# Nanobody variants against a ribosomal uL30-like protein

The target was the large ribosomal subunit protein uL30-like ferredoxin-like fold domain-containing protein.

Target sequence: MVQIAAIRLRGKWNIKTNLEDTLTLLGIRRKNNMVVLEDTKDNMGMLVKAKDYITYGEINKDVLEKLTSKKEPKKKTDKKLIFSLPNPVKGFKSIKLGFNQGGDLGYRGDKINDLLERIIKNIE

Starting nanobody (VHH), numbered sequentially along the chain: QLQLVESGGGLVQAGGSMRLSCAASGSISGYQMGWHRQAPGKQRELVAAIDDDETNYDDSVKGRFTISRDNTKNTVYLQMNSLKVEDTAVYYCARDFGPDDDEPYWGQGTQVTVSS

The two are predicted to dock like this:
Amino acid sequence: MVQIAAIRLRGKWNIKTNLEDTLTLLGIRRKNNMVVLEDTKDNMGMLVKAKDYITYGEINKDVLEKLTSKKEPKKKTDKKLIFSLPNPVKGFKSIKLGFNQGGDLGYRGDKINDLLERIIKNIE
Amino acid sequence: QLQLVESGGGLVQAGGSMRLSCAASGSISGYQMGWHRQAPGKQRELVAAIDDDETNYDDSVKGRFTISRDNTKNTVYLQMNSLKVEDTAVYYCARDFGPDDDEPYWGQGTQVTVSS
Repeated sequence: MVQIAAIRLRGKWNIKTNLEDTLTLLGIRRKNNMVVLEDTKDNMGMLVKAKDYITYGEINKDVLEKLTSKKEPKKKTDKKLIFSLPNPVKGFKSIKLGFNQGGDLGYRGDKINDLLERIIKNIE
Repeated sequence: QLQLVESGGGLVQAGGSMRLSCAASGSISGYQMGWHRQAPGKQRELVAAIDDDETNYDDSVKGRFTISRDNTKNTVYLQMNSLKVEDTAVYYCARDFGPDDDEPYWGQGTQVTVSS
């Protein structure tokens, strides 16, 4: 069972209405909200649809445990964990460019864990 | 509580220019910021928004207005060129929802009046 972490990188004033609906269904209604969910076909479809507004990848269990030890989820359901997160140390590089283009958008695989470590450092 | 204070409004002739400033009492780094306006008898509408390295403009102001920010001064700007009478409105600075917010933060507004 693979868990995916997806972090919303854009505010609402830059987003088309139908993509805002997708982000709402994912549970990430605010910039810097994160959802942890299973890699089902439906979930992955929504993530791909929203790829220009989020960054996502496979979260390690140890990183998730470290995060939850420092911050309680904003919301917890049987299928999702929702977190309200600070910005990472040193911030994001670009919310206009994909990860493979030197930015932050879209799929980053296991590199989501490196980003999460920088975020965890900013948790009080 | 975050406070947003707009300044720079006033009376200007059509075709003129004006720069609005928005001073925040706390950090705006990492937040989407925006300028909205409300003309008499109309609903508040988005004019311009700035996220990290992304900007967005209403079609009616595109090419004439420029939003910018200085995160070190916690300040957002709106440069307004080629002003038209229909730009007359109260202009509000806003910060979008933070991750835990129930609503955006709004300033009190600054009046911009464009005379013909």

Every verdict on binding came from assessing modelled interfaces, so both structures and outcomes were computed, not measured.

## The CDR2 and CDR3 loops

The first mutant carried D52->Q in the binder's CDR2, where the aspartate had formed a salt bridge with target K31 and rested against target I95. The change was predicted to stabilize the complex, and this mutant became the current lead. Q52 hydrogen-bonded to the target backbone at F92 and K93 and lay against F92 and I95. Nearby, binder E54 gained a hydrogen bond to target N14, while binder D51 lost its bond to target G11 and its packing with K31. Glutamine's longer reach to the backbone probably outweighed the lost salt bridge.

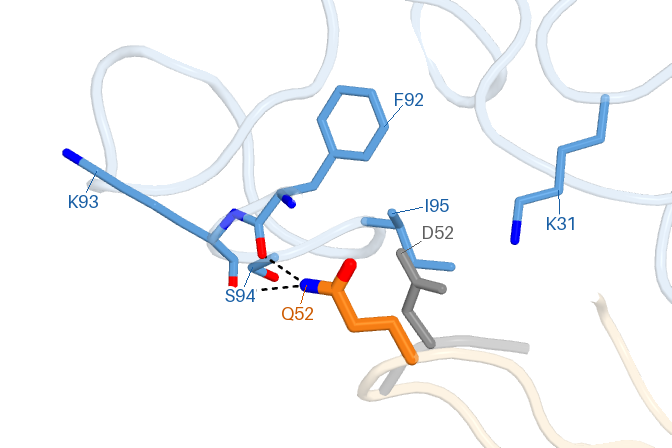
D52->Q, with the old side chain in gray, the new one in orange, and target K31, F92, K93, S94 and I95 in blue. Here and below, any dashes link polar atoms that lie close in one sampled model; the description keeps to bonds found in a majority of the models.

In CDR3, D100->Y replaced an aspartate that hydrogen-bonded to target S84. The prediction was a strong destabilization relative to the current lead. The mutant could not be placed reliably on the target, leaving it unclear whether the ring's bulk or the missing charge mattered more.

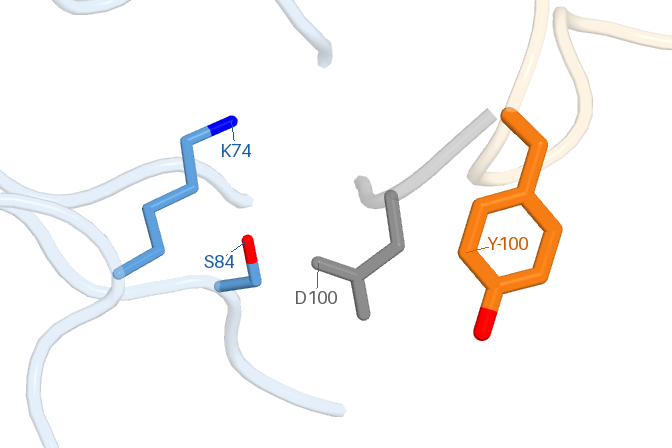
D100->Y laid onto the earlier design's pose, with target K74 and S84.

Binder D51 in CDR2 paired with the charge of target K31 and touched I95. With D51->M, the complex was predicted to be much less stable. No dependable binding geometry emerged; methionine can offer nonpolar contact, but presumably could not make up for the salt bridge.

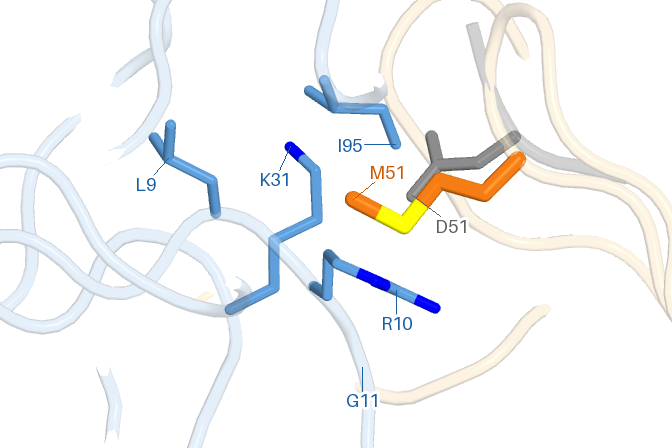
D51->M near target R10, G11, K31 and I95.

The change P99->S altered a CDR3 proline that sat against target S84 and whose backbone hydrogen-bonded to target N33, K74 and S84. It was predicted to destabilize the complex severely, and the binder's position became uncertain. Serine has a more flexible backbone, so proline may have been holding the loop in the shape those bonds required.

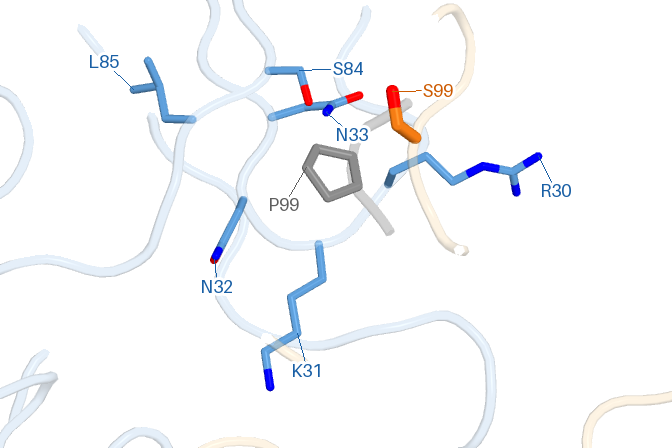
P99->S with target N32, N33, S84 and their neighbors.

## Around target W13, S94 and S84

At the end of CDR1, G34->F put an aromatic ring where glycine had only grazed target W13. A large predicted destabilization followed, with no trustworthy arrangement of the two chains. Binder Q32, H36, L46, A49, A94 and D96 already surrounded that tryptophan, and a phenyl ring probably competed for its space.

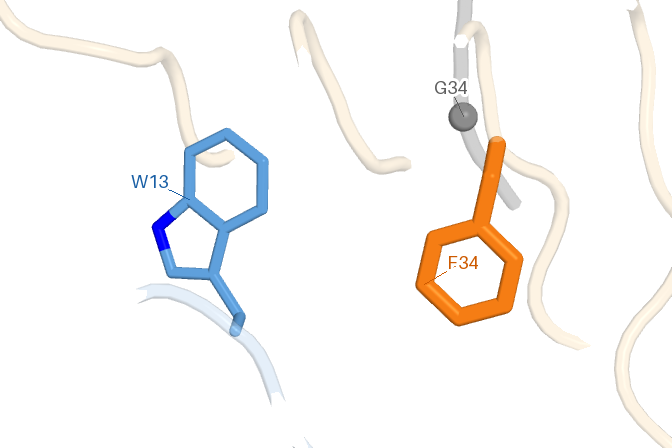
G34->F beside target W13.

The next mutant, D53->W, changed a CDR2 aspartate that touched target S94 and K96 and hydrogen-bonded to S94 and the backbone of I95. Tryptophan was predicted to destabilize the complex greatly. Its contacts could not be assigned, but a large aromatic group seemed a poor substitute for a compact hydrogen-bond acceptor against this loop.

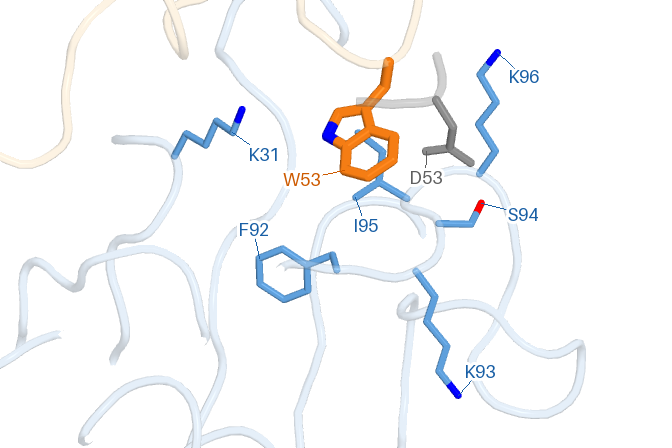
D53->W by the target loop containing S94, I95 and K96.

D100->S exchanged the CDR3 aspartate bonded to target S84 for a small, neutral hydrogen-bonding residue. The modelled complex was sharply destabilized and had no well-defined geometry. Since both serine and tyrosine fared badly, excess bulk alone was an unlikely explanation, and the carboxylate itself appeared to matter.

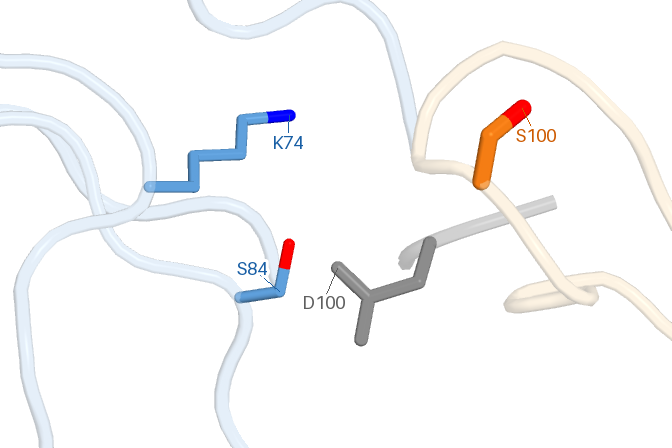
D100->S with target K74 and S84.

## CDR2 facing target R10 and K31

In the current lead, binder E54 made a salt bridge with target R10 and a hydrogen bond to N14. E54->V was predicted to stabilize the complex substantially, and it was carried forward alongside Q52. Valine nestled against target R10, I95 and K96, and binder D51 regained its bond to the G11 backbone. Arginine and lysine have long hydrocarbon stems, which together with I95 probably offered a nonpolar patch despite their positive charges. An exposed salt bridge, competing with water, may have been worth less than covering that patch.

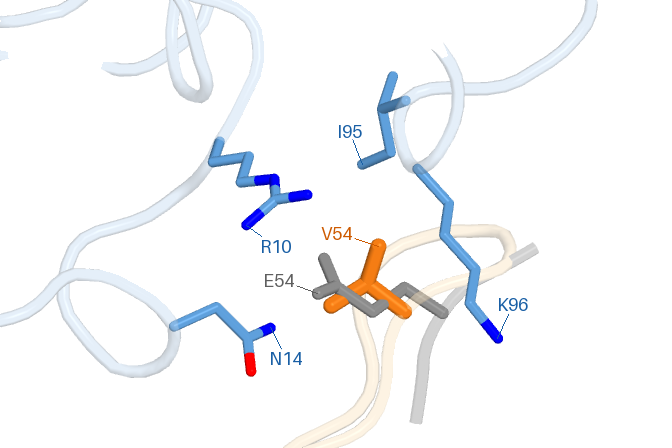
E54->V among target R10, N14, I95 and K96.

D51->R reversed the charge of the binder aspartate that now bonded to the target G11 backbone, paired with K31 and lay against K31 and I95. Predicted stability fell steeply, and no credible placement was obtained. A long cationic side chain was likely repelled by K31, and it could not accept hydrogen bonds as aspartate could.

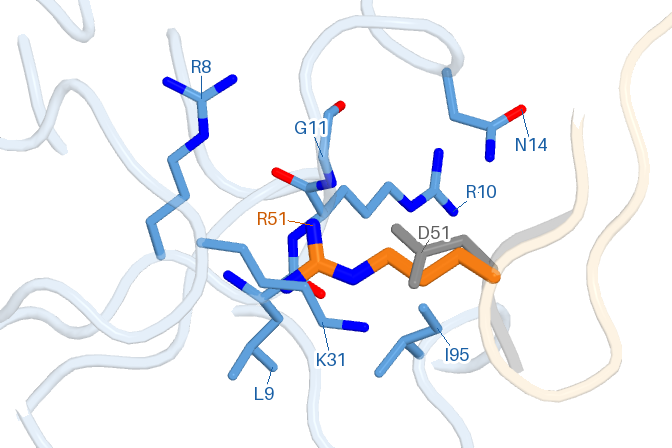
D51->R laid onto the earlier design's pose, near target R10, G11, K31 and I95.

## The pocket for target W13

G34->S added a small hydroxyl-bearing side chain at the binder glycine that brushed target W13. Predicted stability was essentially unchanged, so the current lead kept glycine. Serine also made only glancing contact, while binder A94 and D96 lost their packing with W13 and binder F97 lost its packing with target K12. The pocket apparently had room for a small residue but gained nothing from it.

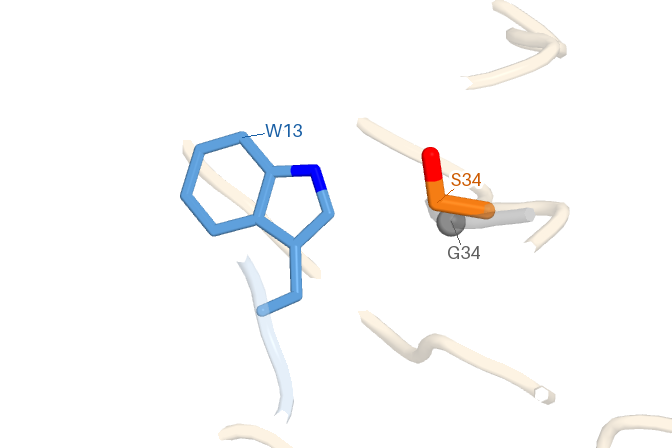
G34->S next to target W13.

Binder D96 in CDR3 hydrogen-bonded to the target K12 backbone and flanked W13. The change D96->F was predicted to destabilize the complex markedly. Phenylalanine still touched W13, but the backbone bond disappeared, and binder Q32 lost its contact with target G11 and its bonds to the K12 and W13 backbone. The ring seemed to disrupt a polar network extending beyond its own position.

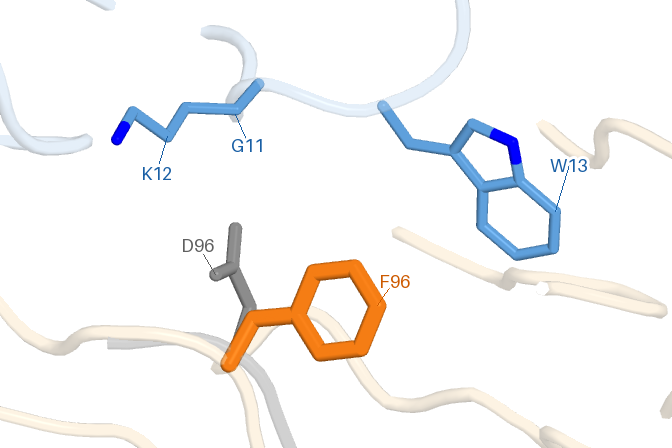
D96->F with target G11, K12 and W13.

With G34->E, a longer, charged side chain replaced the binder glycine at the edge of target W13. The result was a major predicted destabilization. Glutamate found no consistent partner, and although binder N56 gained contact with W13, binder Q32 again lost its hold on target G11 and the K12 and W13 backbone. Together with the phenylalanine and serine mutants, this suggested a size limit, perhaps compounded by the cost of burying a charge.

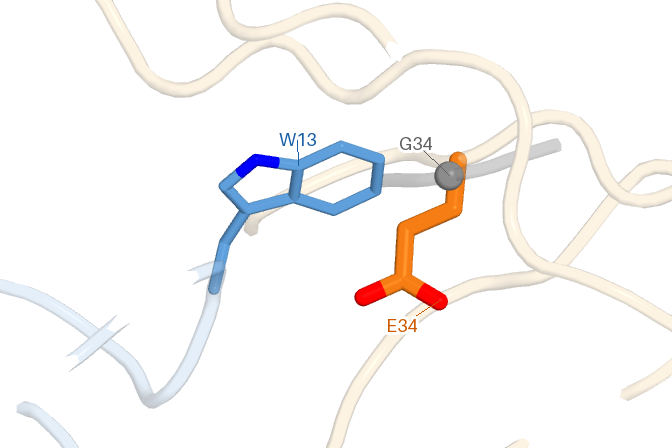
G34->E alongside target W13.

## CDR2 along target I95

D51->L placed a branched nonpolar residue at the binder aspartate that engaged target G11, K31 and I95. It was predicted to destabilize the complex heavily, leaving the binding mode unresolved. Leucine roughly resembles aspartate in shape, so this result, with those for methionine and arginine, pointed to a need for the carboxylate.

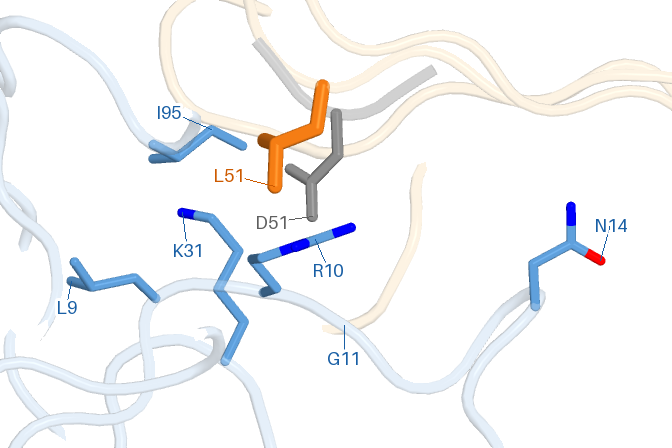
D51->L near target G11, N14, K31 and I95.

The same substitution was made further along CDR2, where binder D53 touched target S94 and hydrogen-bonded to it and to the I95 backbone. D53->L gave a far less stable predicted complex, with no reliable contacts to inspect. As with tryptophan, lost hydrogen bonding was the likely cause. The benefit of a nonpolar residue at position 54 did not extend to its neighbor.

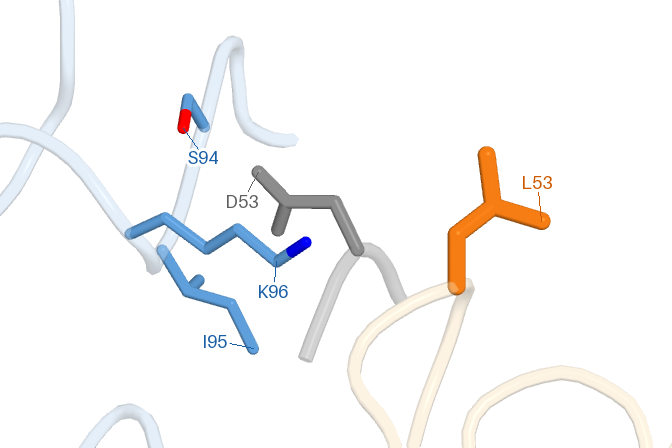
D53->L with target S94, I95 and K96.

## CDR3 across target K12, R30 and S84

Binder F97 leaned against target K12 and R30, and F97->Q swapped its ring for a flexible amide. This was predicted to destabilize the complex considerably. Glutamine made no lasting contact, and hydrogen bonds were lost from binder G30 to target K31, binder D96 to target K12, and binder P99 to target K74. Nonpolar packing here may have helped seat the surrounding loops.

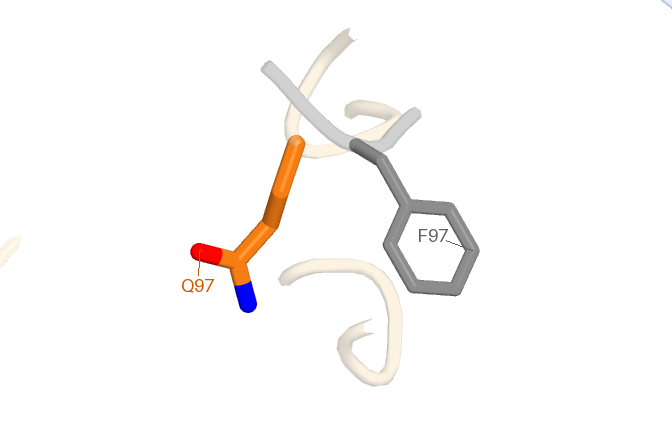
F97->Q, with the old binder laid onto the new pose and no target residue close enough to draw.

F97->P replaced the same phenylalanine, lying against target K12 and R30, with a smaller ring that restricts the backbone. Proline was predicted to stabilize the complex and joined Q52 and V54 in the current lead. It preserved the contacts with K12 and R30. In addition, binder L46 reached target N14, the binder D102 backbone bonded to R30, and binder P104 met target W13. An aromatic ring was evidently dispensable, and proline probably supplied nonpolar contact while favoring a CDR3 shape that fitted the target.

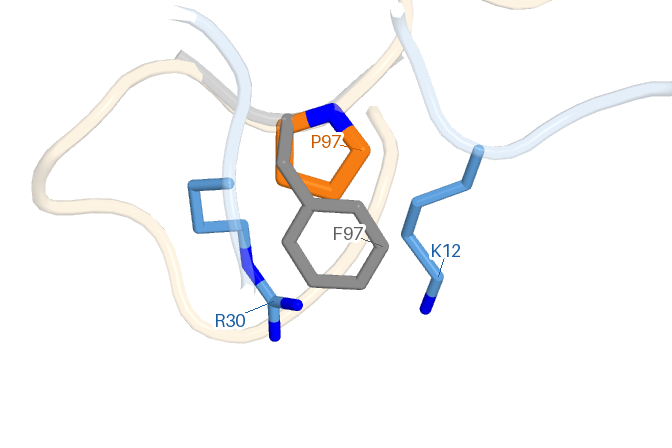
F97->P with target K12 and R30.

D96->E lengthened by one methylene the binder aspartate that touched target G11 and W13 and bonded to the K12 backbone. The computed outcome was a large destabilization. Glutamate made the same contacts, so these did not explain the result; strain from fitting a longer chain was one possibility.

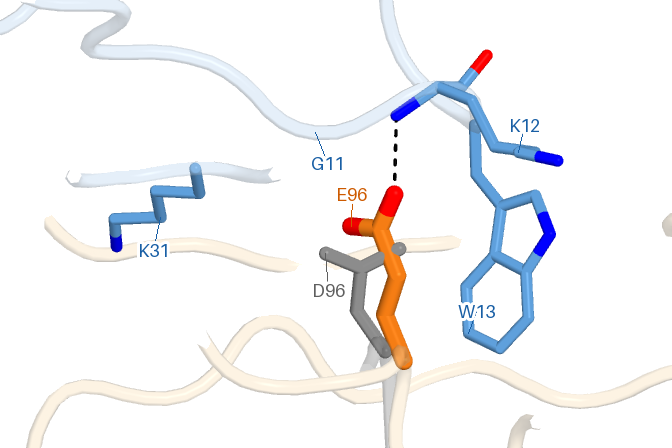
D96->E near target G11, K12, W13 and K31.

Next, D100->N converted the binder aspartate bonded to target S84 into its neutral amide counterpart. The complex was predicted to be strongly destabilized. Asparagine retained the S84 bond, although binder P97 lost contact with target K12. Tyrosine, serine and asparagine all removed the negative charge, which suggested an attraction to nearby target K74, though no salt bridge had been seen.

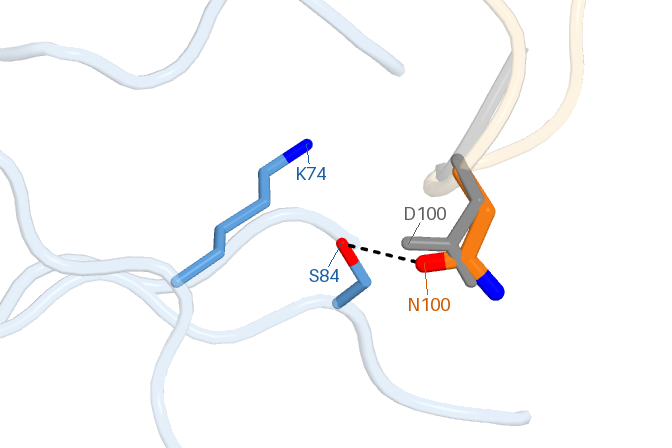
D100->N beside target K74 and S84.

## CDR2 beside target K96

V54->I enlarged the binder valine that, in the current lead, rested on target I95 and K96. It was predicted to leave stability about the same, and valine was retained. Isoleucine touched target R10 as well as I95 and K96, suggesting that the patch accepted either branched side chain with little reward for the extra carbon.

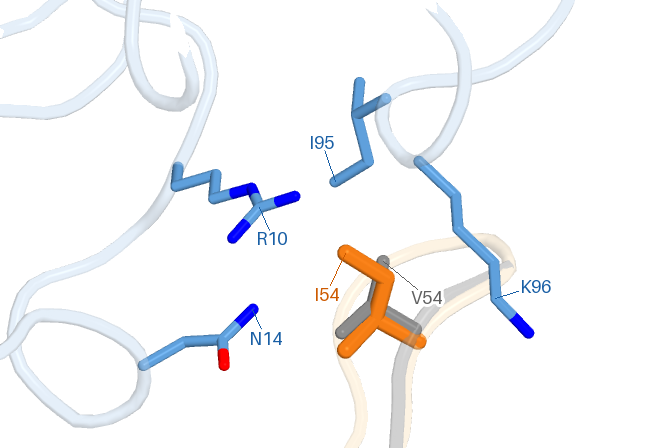
V54->I among target R10, N14, I95 and K96.

## The whole interface

The best design overall combined D52->Q, E54->V and F97->P. Together these changes were predicted to stabilize the complex greatly relative to the starting nanobody, and the interface was modelled with confidence.

Final sequence: QLQLVESGGGLVQAGGSMRLSCAASGSISGYQMGWHRQAPGKQRELVAAIDQDVTNYDDSVKGRFTISRDNTKNTVYLQMNSLKVEDTAVYYCARDPGPDDDEPYWGQGTQVTVSS

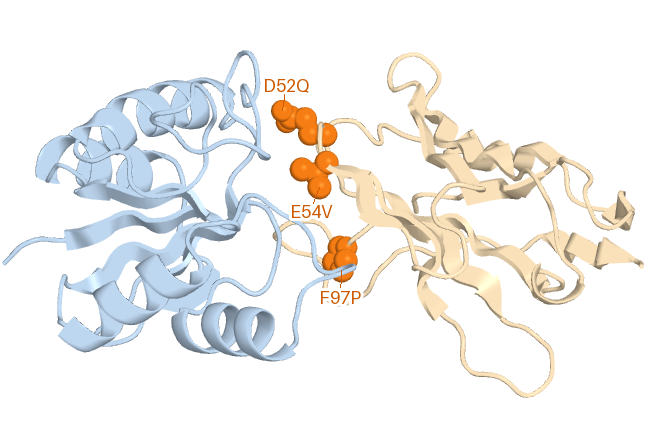
The final complex, with the target in pale blue, the binder in pale orange and the side chains that differ from the start as orange spheres.

The predictions favored a binder that enclosed target W13 with Q32, H36, L46, A49, A94, D96 and P104, while Q32 and D96 bonded to the adjoining target backbone. Of these, only D96 was varied, and neither a longer acid nor an aromatic ring could replace it. Binder position 34 needed to stay small, as glycine or serine.

In CDR2, the preferred pattern was aspartate at 51 for target G11 and K31, glutamine at 52 to reach the target F92 backbone, aspartate at 53 for target S94 and I95, and valine or isoleucine at 54 against target I95 and K96. In CDR3, proline at 97 suited target K12 and R30 better than phenylalanine, while proline at 99 and aspartate at 100 suited the region around target S84.

The models argued against replacing the binder's aspartates at 51, 53, 96 and 100, crowding target W13, or putting flexible polar residues at binder 97 or 99. On this lysine- and arginine-rich surface, they favored short acids at specific hydrogen-bonding sites, compact nonpolar side chains against the basic residues, and a CDR3 braced by prolines.